# Reshaping a nanobody against coiled-coil domain-containing protein 167

The target is coiled-coil domain-containing protein 167, isoform X4, from the bearded dragon *Pogona vitticeps*.

Target sequence: MSEKRQDSLSVAQQVDHLEDKLLHCREALEDIDFKLRREDLTLKRRESLEKQKSLLAMQAEAYACNRYERSGKYEAVRGQLTLI

Its site is a helical surface mixing charged, polar and hydrophobic side chains, and the binder is a nanobody.

Starting nanobody: QVQLQESGGGLVQAGGSLRLSCAASGTIEDVNVMGWYRQAPGKEREFVATISKYGLINYADSVKGRFTISRDNAKNTVYLQMNSLKPEDTAVYYCAVTDFFPVATESDVDYWGQGTQVTVSS

Structure prediction before any mutation:
């Protein structure tokens, strides 16, 4: 029983942590998209933001899949979490 | 205008640890990337680590797993925790601000700190 309870606490903590990371990614992606709409970006600055957006989107996808695997059969197939 | 002030350098024995700090004054918004470069005597300045405004991090292969970069936005400060130090890590460490992630060439750095000496004795 203690092994199962320890695993449950660890999984719950991991799911909470993954949700925090997903929220961070979503907020960052929104900020980047807002900045990309500004006409005063240099080409180099735009390219750096696009690279960061791509990396954050990949991180969010990985977090969403990991969260789904640990919390059951939720969401991962749909690709819903701020990605796309 | 951004001004950078490094601190935390010093002399340490191999295997030891040091924590570098770099305080920025002025504006560090707008996807400014902060990072660390180092220059050993007789060598060119080399990339060590960068951290973006959004928390994306990149390390040079030679320090990966031993060094940790972090950023405190409330204090406008970037840190470099250096563990398992080797004599090869001996260098002047420079804080840098740039627009480019994951690595900026030296000419793409917008602001440099004055540097802090790190010496690792065997």
């Amino acid at each position: 029983m203690s092994e199962k309870r320890q695993d449950s606490l660890s999984v719950a903590q991991q799911v909470d942590h993954l949700e925090d990371k997903l929220l961070h990614c979503r907020e960052a992606l929104e900020d980047i998209d807002f900045k990309l709409r500004r006409e005063d970006l240099t080409l180099k600055r735009r390219e750096s933001l696009e690279k960061q957006k791509s990396l954050l989107a990949m991180q969010a996808e990985a977090y969403a899949c990991n969260r789904y695997e640990r919390s059951g059969k939720y969401e991962a197939v749909r690709g819903q979490l701020t990605l796309i | 205008q951004v001004q950078l002030q490094e601190s935390g350098g010093g002399l340490v024995q191999a295997g030891g640890s040091l924590r570098l700090s770099c305080a920025a004054s002025g504006t560090i918004e707008d996807v400014n990337v902060m990072g660390w470069y180092r220059q050993a005597p007789g060598k060119e300045r080399e990339f060590v680590a960068t951290i973006s405004k959004y928390g994306l991090i990149n390390y040079a292969d030679s320090v990966k797993g031993r060094f940790t970069i972090s950023r405190d936005n409330a204090k406008n400060t970037v840190y470099l925790q250096m563990n398992s130090l080797k004599p090869e890590d001996t260098a002047v460490y420079y804080c840098a601000v740039t627009d480019f992630f994951p690595v900026a060439t030296e000419s793409d750095v917008d602001y440099w700190g004055q540097g802090t000496q790190v010496t690792v004795s065997s």

Numbering is sequential along each chain and follows no antibody scheme. All structures and binding effects here are inferred by computation, not observed.

Initially, CDR2 lies against target residues including D31, I32, Q52 and L56, while CDR3 meets target K44, R45, S48, Q52 and L55. Each candidate is built from and compared with the reference, the best design so far. Swaps always name nanobody residues.

## V31→N

V31→N underperforms the starting design in silico by a wide margin. This CDR1 valine has no steady target contact, yet with asparagine the nanobody cannot be placed reliably. Contacts do not explain that; perhaps valine supports the loop's shape.

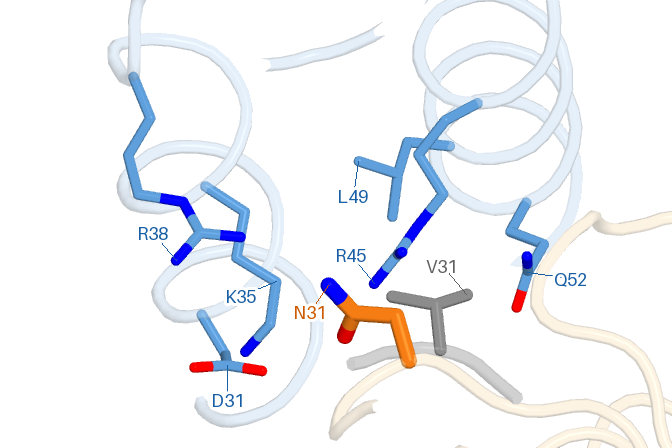
V31→N is overlaid on the reference pose near target D31, K35 and R45, with the old side chain gray, the new one orange and target residues blue. The close-ups each come from a single predicted structure, whose polar contacts are dashed; the text counts only contacts that most of the models share.

## D108→W

D108→W, in CDR3, also falls far short in silico. The aspartate forms a salt bridge with target K44, whereas the tryptophan variant finds no dependable pose. Lost charge, added bulk or both could be responsible.

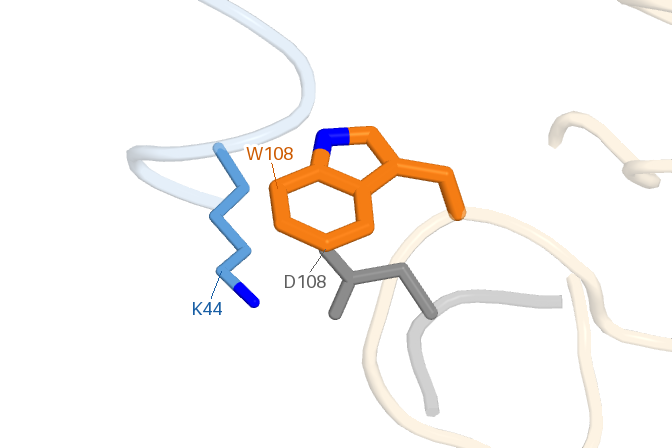
D108→W is overlaid on the reference pose beside target K44.

## K53→E

K53→E outperforms the starting design in silico and becomes the reference. In CDR2, the lysine sits close to the like charge of target K35, and glutamate turns that likely repulsion into a salt bridge. Nanobody Y54 also gains a hydrogen bond to K35, while the bridge to target K44 passes from nanobody D108 to D110.

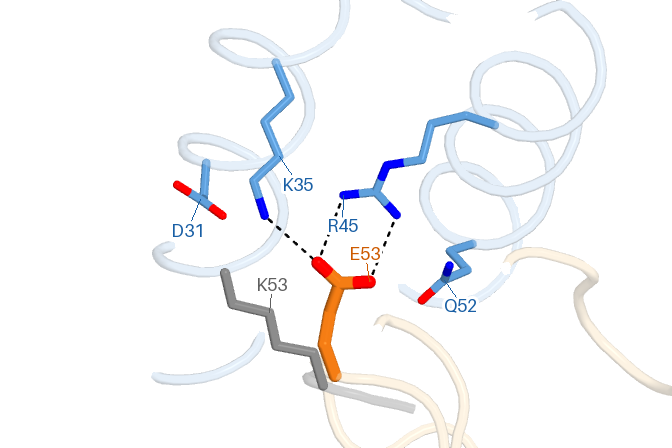
K53→E is shown with target D31, K35, R45 and Q52.

## F100→S + D108→E

Together, F100→S + D108→E outperform the reference in silico, and both CDR3 swaps carry forward. F100 rests against target K44, whereas serine only grazes K44 and S48. Position 108 goes the other way, from brushing K44 to packing against it, plausibly through glutamate's longer reach. Neither swap can be credited alone. Nanobody E53 loses its bridge to target K35 and pairs with target R45 in this new reference.

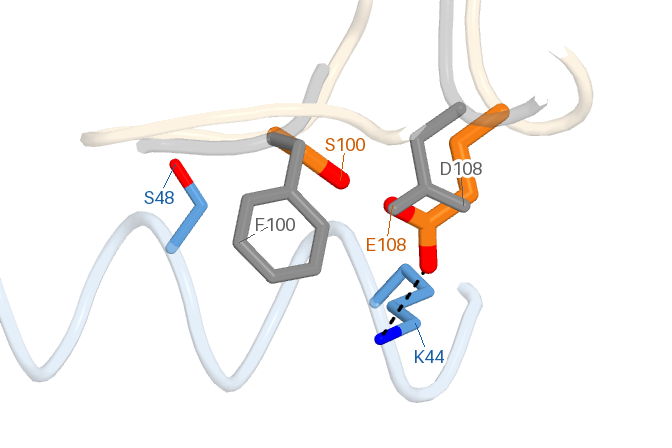
F100→S + D108→E are shown with target K44 and S48.

## L56→P

With L56→P, the candidate underperforms badly in silico. Both residues at this CDR2 position contact target Q52, L55 and L56, so the local partners do not explain the drop. Proline may distort the loop or cover the target's leucines less fully.

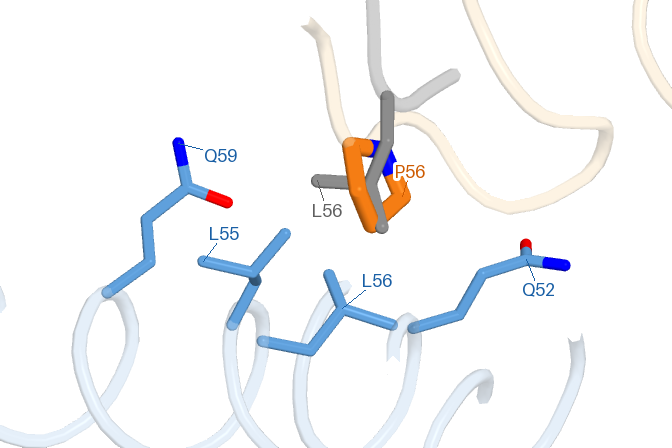
L56→P is shown with target Q52, L55, L56 and Q59.

## F101→S

F101→S heavily underperforms in silico. The CDR3 phenylalanine lies against target Q52 and L55, and its backbone hydrogen-bonds to target S48. Serine trades all this for a hydrogen bond to target K51, apparently poor compensation for the ring's broad surface.

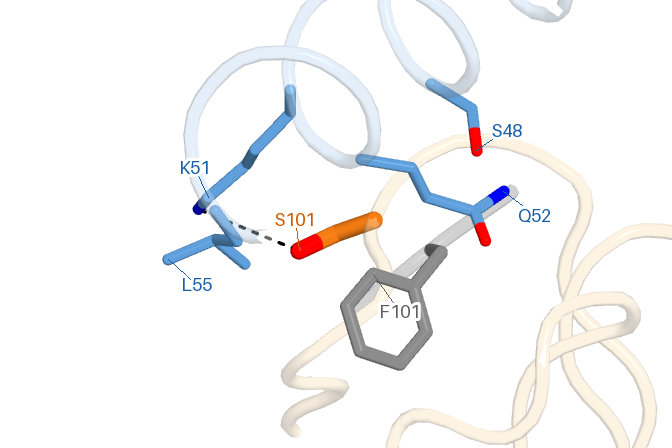
F101→S is shown with target S48, K51, Q52 and L55.

## Y54→E + F101→H

Y54→E + F101→H lands far below the reference in silico, with no reliable pose. In the reference, Y54 of CDR2 covers target A28, D31, I32 and L56 and hydrogen-bonds to D31 and K35, while F101 covers target Q52 and L55. Glutamate would put a charge near hydrophobic residues and the acidic D31, and histidine is smaller and more polar than phenylalanine. Their effects cannot be separated here.

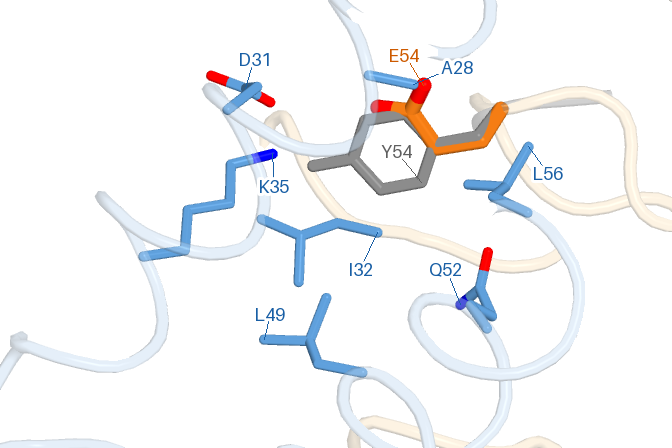
Y54→E is overlaid on the reference pose among target A28, D31, I32, K35 and L56.

## S100→A

S100→A performs about level with the reference in silico, so serine stays. Alanine packs against target K44, which serine only skims, but nanobody E108 loses its contact there. The backbone hydrogen bond from nanobody F101 shifts from target S48 to K51. The serine hydroxyl seems dispensable.

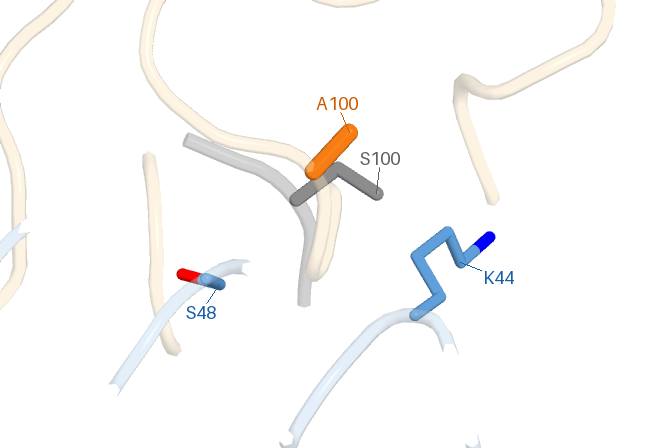
S100→A is shown with target K44 and S48.

## E53→K + S100→K

The pair E53→K + S100→K underperforms in silico. Position 53 gives up its bridge to target R45 for one to target D31, and again faces the like charge of target K35. K100 leans on target K44 more than serine does, bringing two lysines together. Added positive charge probably suits this basic patch poorly, consistent with the earlier K53→E result, though the share of each swap is unknown.

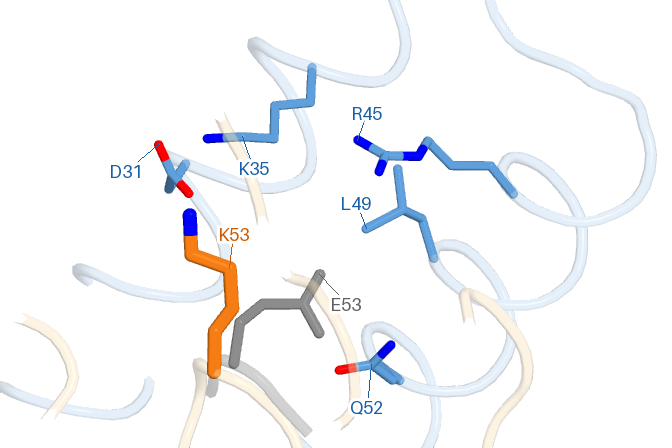
E53→K is shown with target D31, K35 and R45.

## S52→H

In silico, S52→H underperforms severely. This CDR2 serine hydrogen-bonds to target Q52, and with histidine no convincing complex emerges. The ring may be too large for the space.

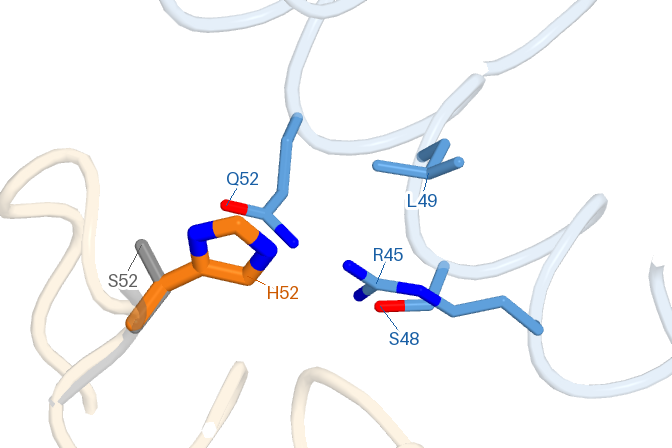
S52→H is overlaid on the reference pose near target R45, S48, L49 and Q52.

## S52→N + S100→N

S52→N + S100→N underperforms the reference in silico. Locally little changes: N52 keeps the hydrogen bond to target Q52, and N100 grazes target K44 and S48 as serine does. However, nanobody N32 and E53 both leave target R45. E53 now bridges to target K35 but also approaches the like charge of target D31. That rearrangement may be the cost, and either swap could drive it.

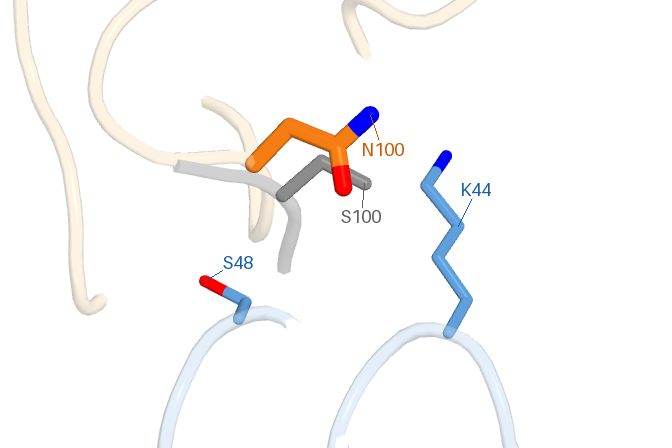
S100→N is shown with target K44 and S48.

## F101→T

F101→T underperforms in silico. Threonine touches target S48 and K51 but loses phenylalanine's packing against target Q52 and L55, along with the backbone hydrogen bond. As with serine, a short side chain seems unable to replace the ring.

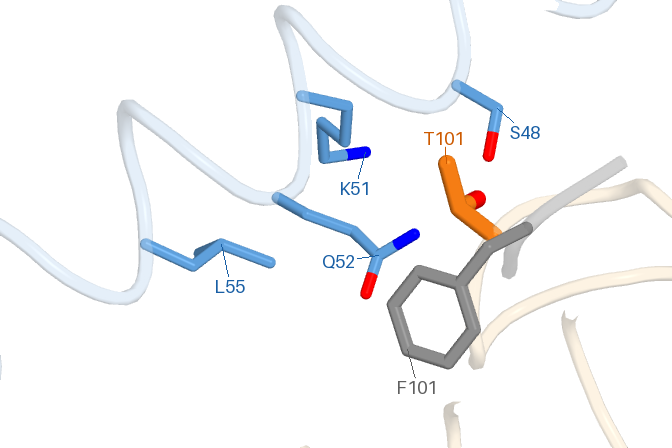
F101→T is shown with target S48, K51, Q52 and L55.

## F101→Y

F101→Y roughly matches the reference in silico, and phenylalanine is retained. Tyrosine gives up target L55 but packs against target S48, K51 and Q52, with its backbone hydrogen bond moving to K51. Alongside the serine and threonine results, this suggests that a large ring reaching Q52 matters more than the exact set of partners.

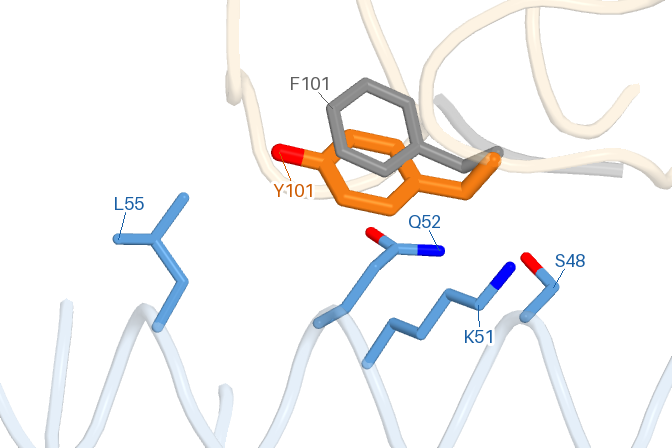
F101→Y is shown with target S48, K51, Q52 and L55.

## L56→V + P102→R

A steep drop in silico follows L56→V + P102→R. Valine keeps leucine's partners, target Q52, L55 and L56, although nanobody Y54 loses contact with target L56. In CDR3, P102 just brushes target K51, and arginine makes no lasting contact. A shorter hydrophobic side chain, a looser loop or charge near K51 could each contribute.

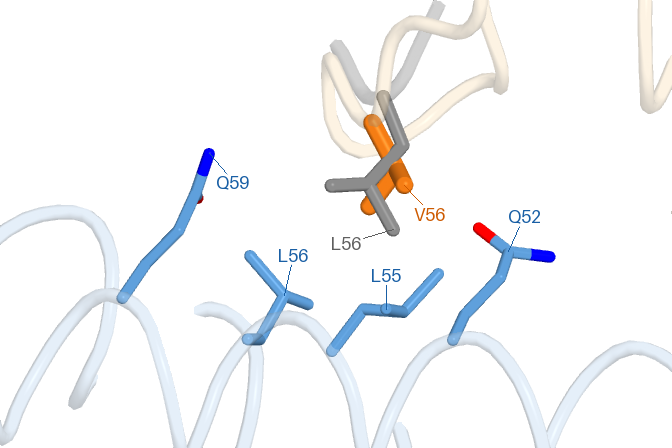
L56→V is shown with target Q52, L55, L56 and Q59.

## S52→M

S52→M underperforms in silico. Methionine packs against target Q52 in place of serine's hydrogen bond, and nanobody N32 and D99 lose contacts with target R45. Every replacement tried here is larger than serine, so crowding is a plausible common cause.

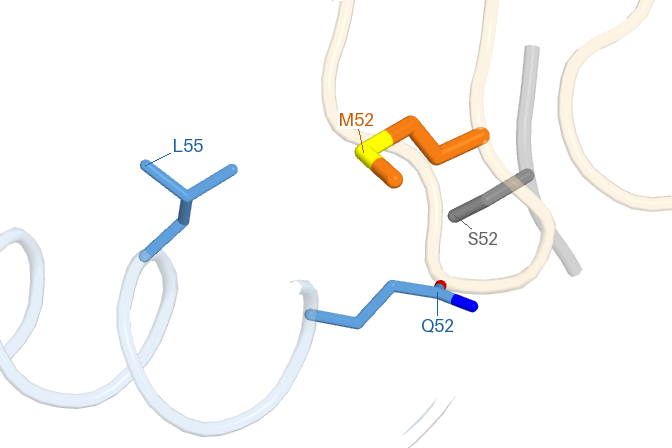
S52→M is shown with target Q52 and L55.

## Y54→V

The Y54→V candidate greatly underperforms in silico. Valine retains only target I32, losing tyrosine's packing against target A28, D31 and L56 and its hydrogen bonds to target D31 and K35. Hydrophobicity alone appears insufficient without the ring's reach and its hydroxyl.

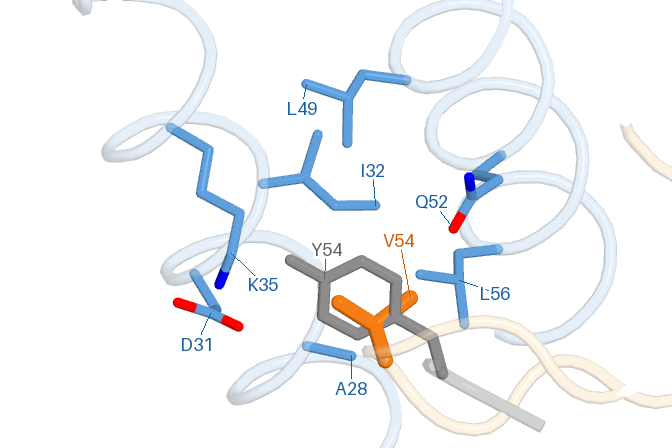
Y54→V is shown with target A28, D31, I32, K35 and L56.

## E53→S + L56→D

E53→S + L56→D trails the reference by a long way in silico and yields no trustworthy pose. Serine removes the charge that pairs with target R45, while aspartate replaces a leucine lying against target Q52, L55 and L56. Either change could be costly.

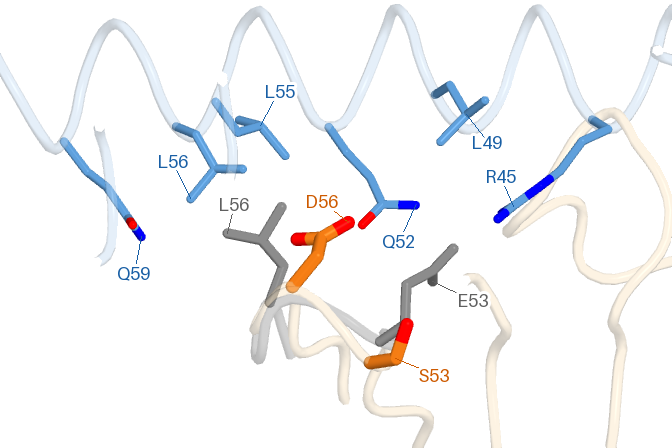
E53→S + L56→D are overlaid on the reference pose near target R45, Q52, L55 and L56.

## What the target wants from a binder

The best design carries K53→E + F100→S + D108→E. It far outperforms the start in silico, though its predicted interface is only moderately confident.

Final nanobody: QVQLQESGGGLVQAGGSLRLSCAASGTIEDVNVMGWYRQAPGKEREFVATISEYGLINYADSVKGRFTISRDNAKNTVYLQMNSLKPEDTAVYYCAVTDSFPVATESEVDYWGQGTQVTVSS

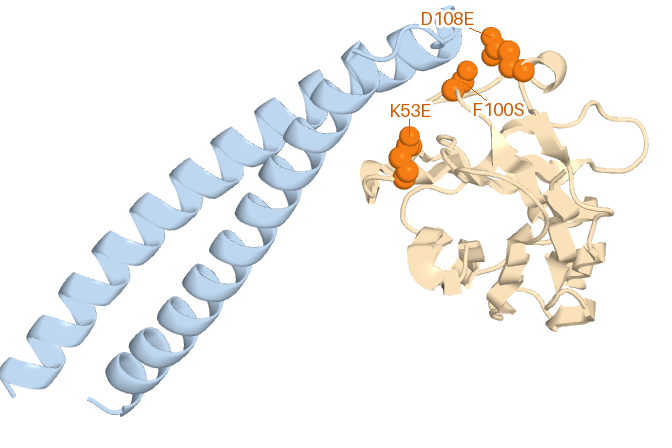
The whole final complex shows the target in pale blue, the nanobody in pale orange and the changed side chains as orange spheres.

In CDR2, the predictions favor a small hydrogen-bonding serine at 52 for target Q52 and an acid at 53 near target K35 and R45. They favor tyrosine at 54, spanning target A28, D31, I32, K35 and L56, and leucine at 56 against the target's two leucines.

In CDR3, they favor phenylalanine or tyrosine at 101, reaching target Q52. Serine and alanine do about equally well at 100, with glutamate at 108 near target K44, although the benefit at those two positions is seen only jointly. Nanobody N32 and D99 also contact target R45 but are never varied.

The predictions argue against lysine at 53, bulk at 52, small side chains at 54 or 101, proline at 56 and tryptophan at 108. They also favor keeping the nanobody's V31, even though it makes no steady contact with the target.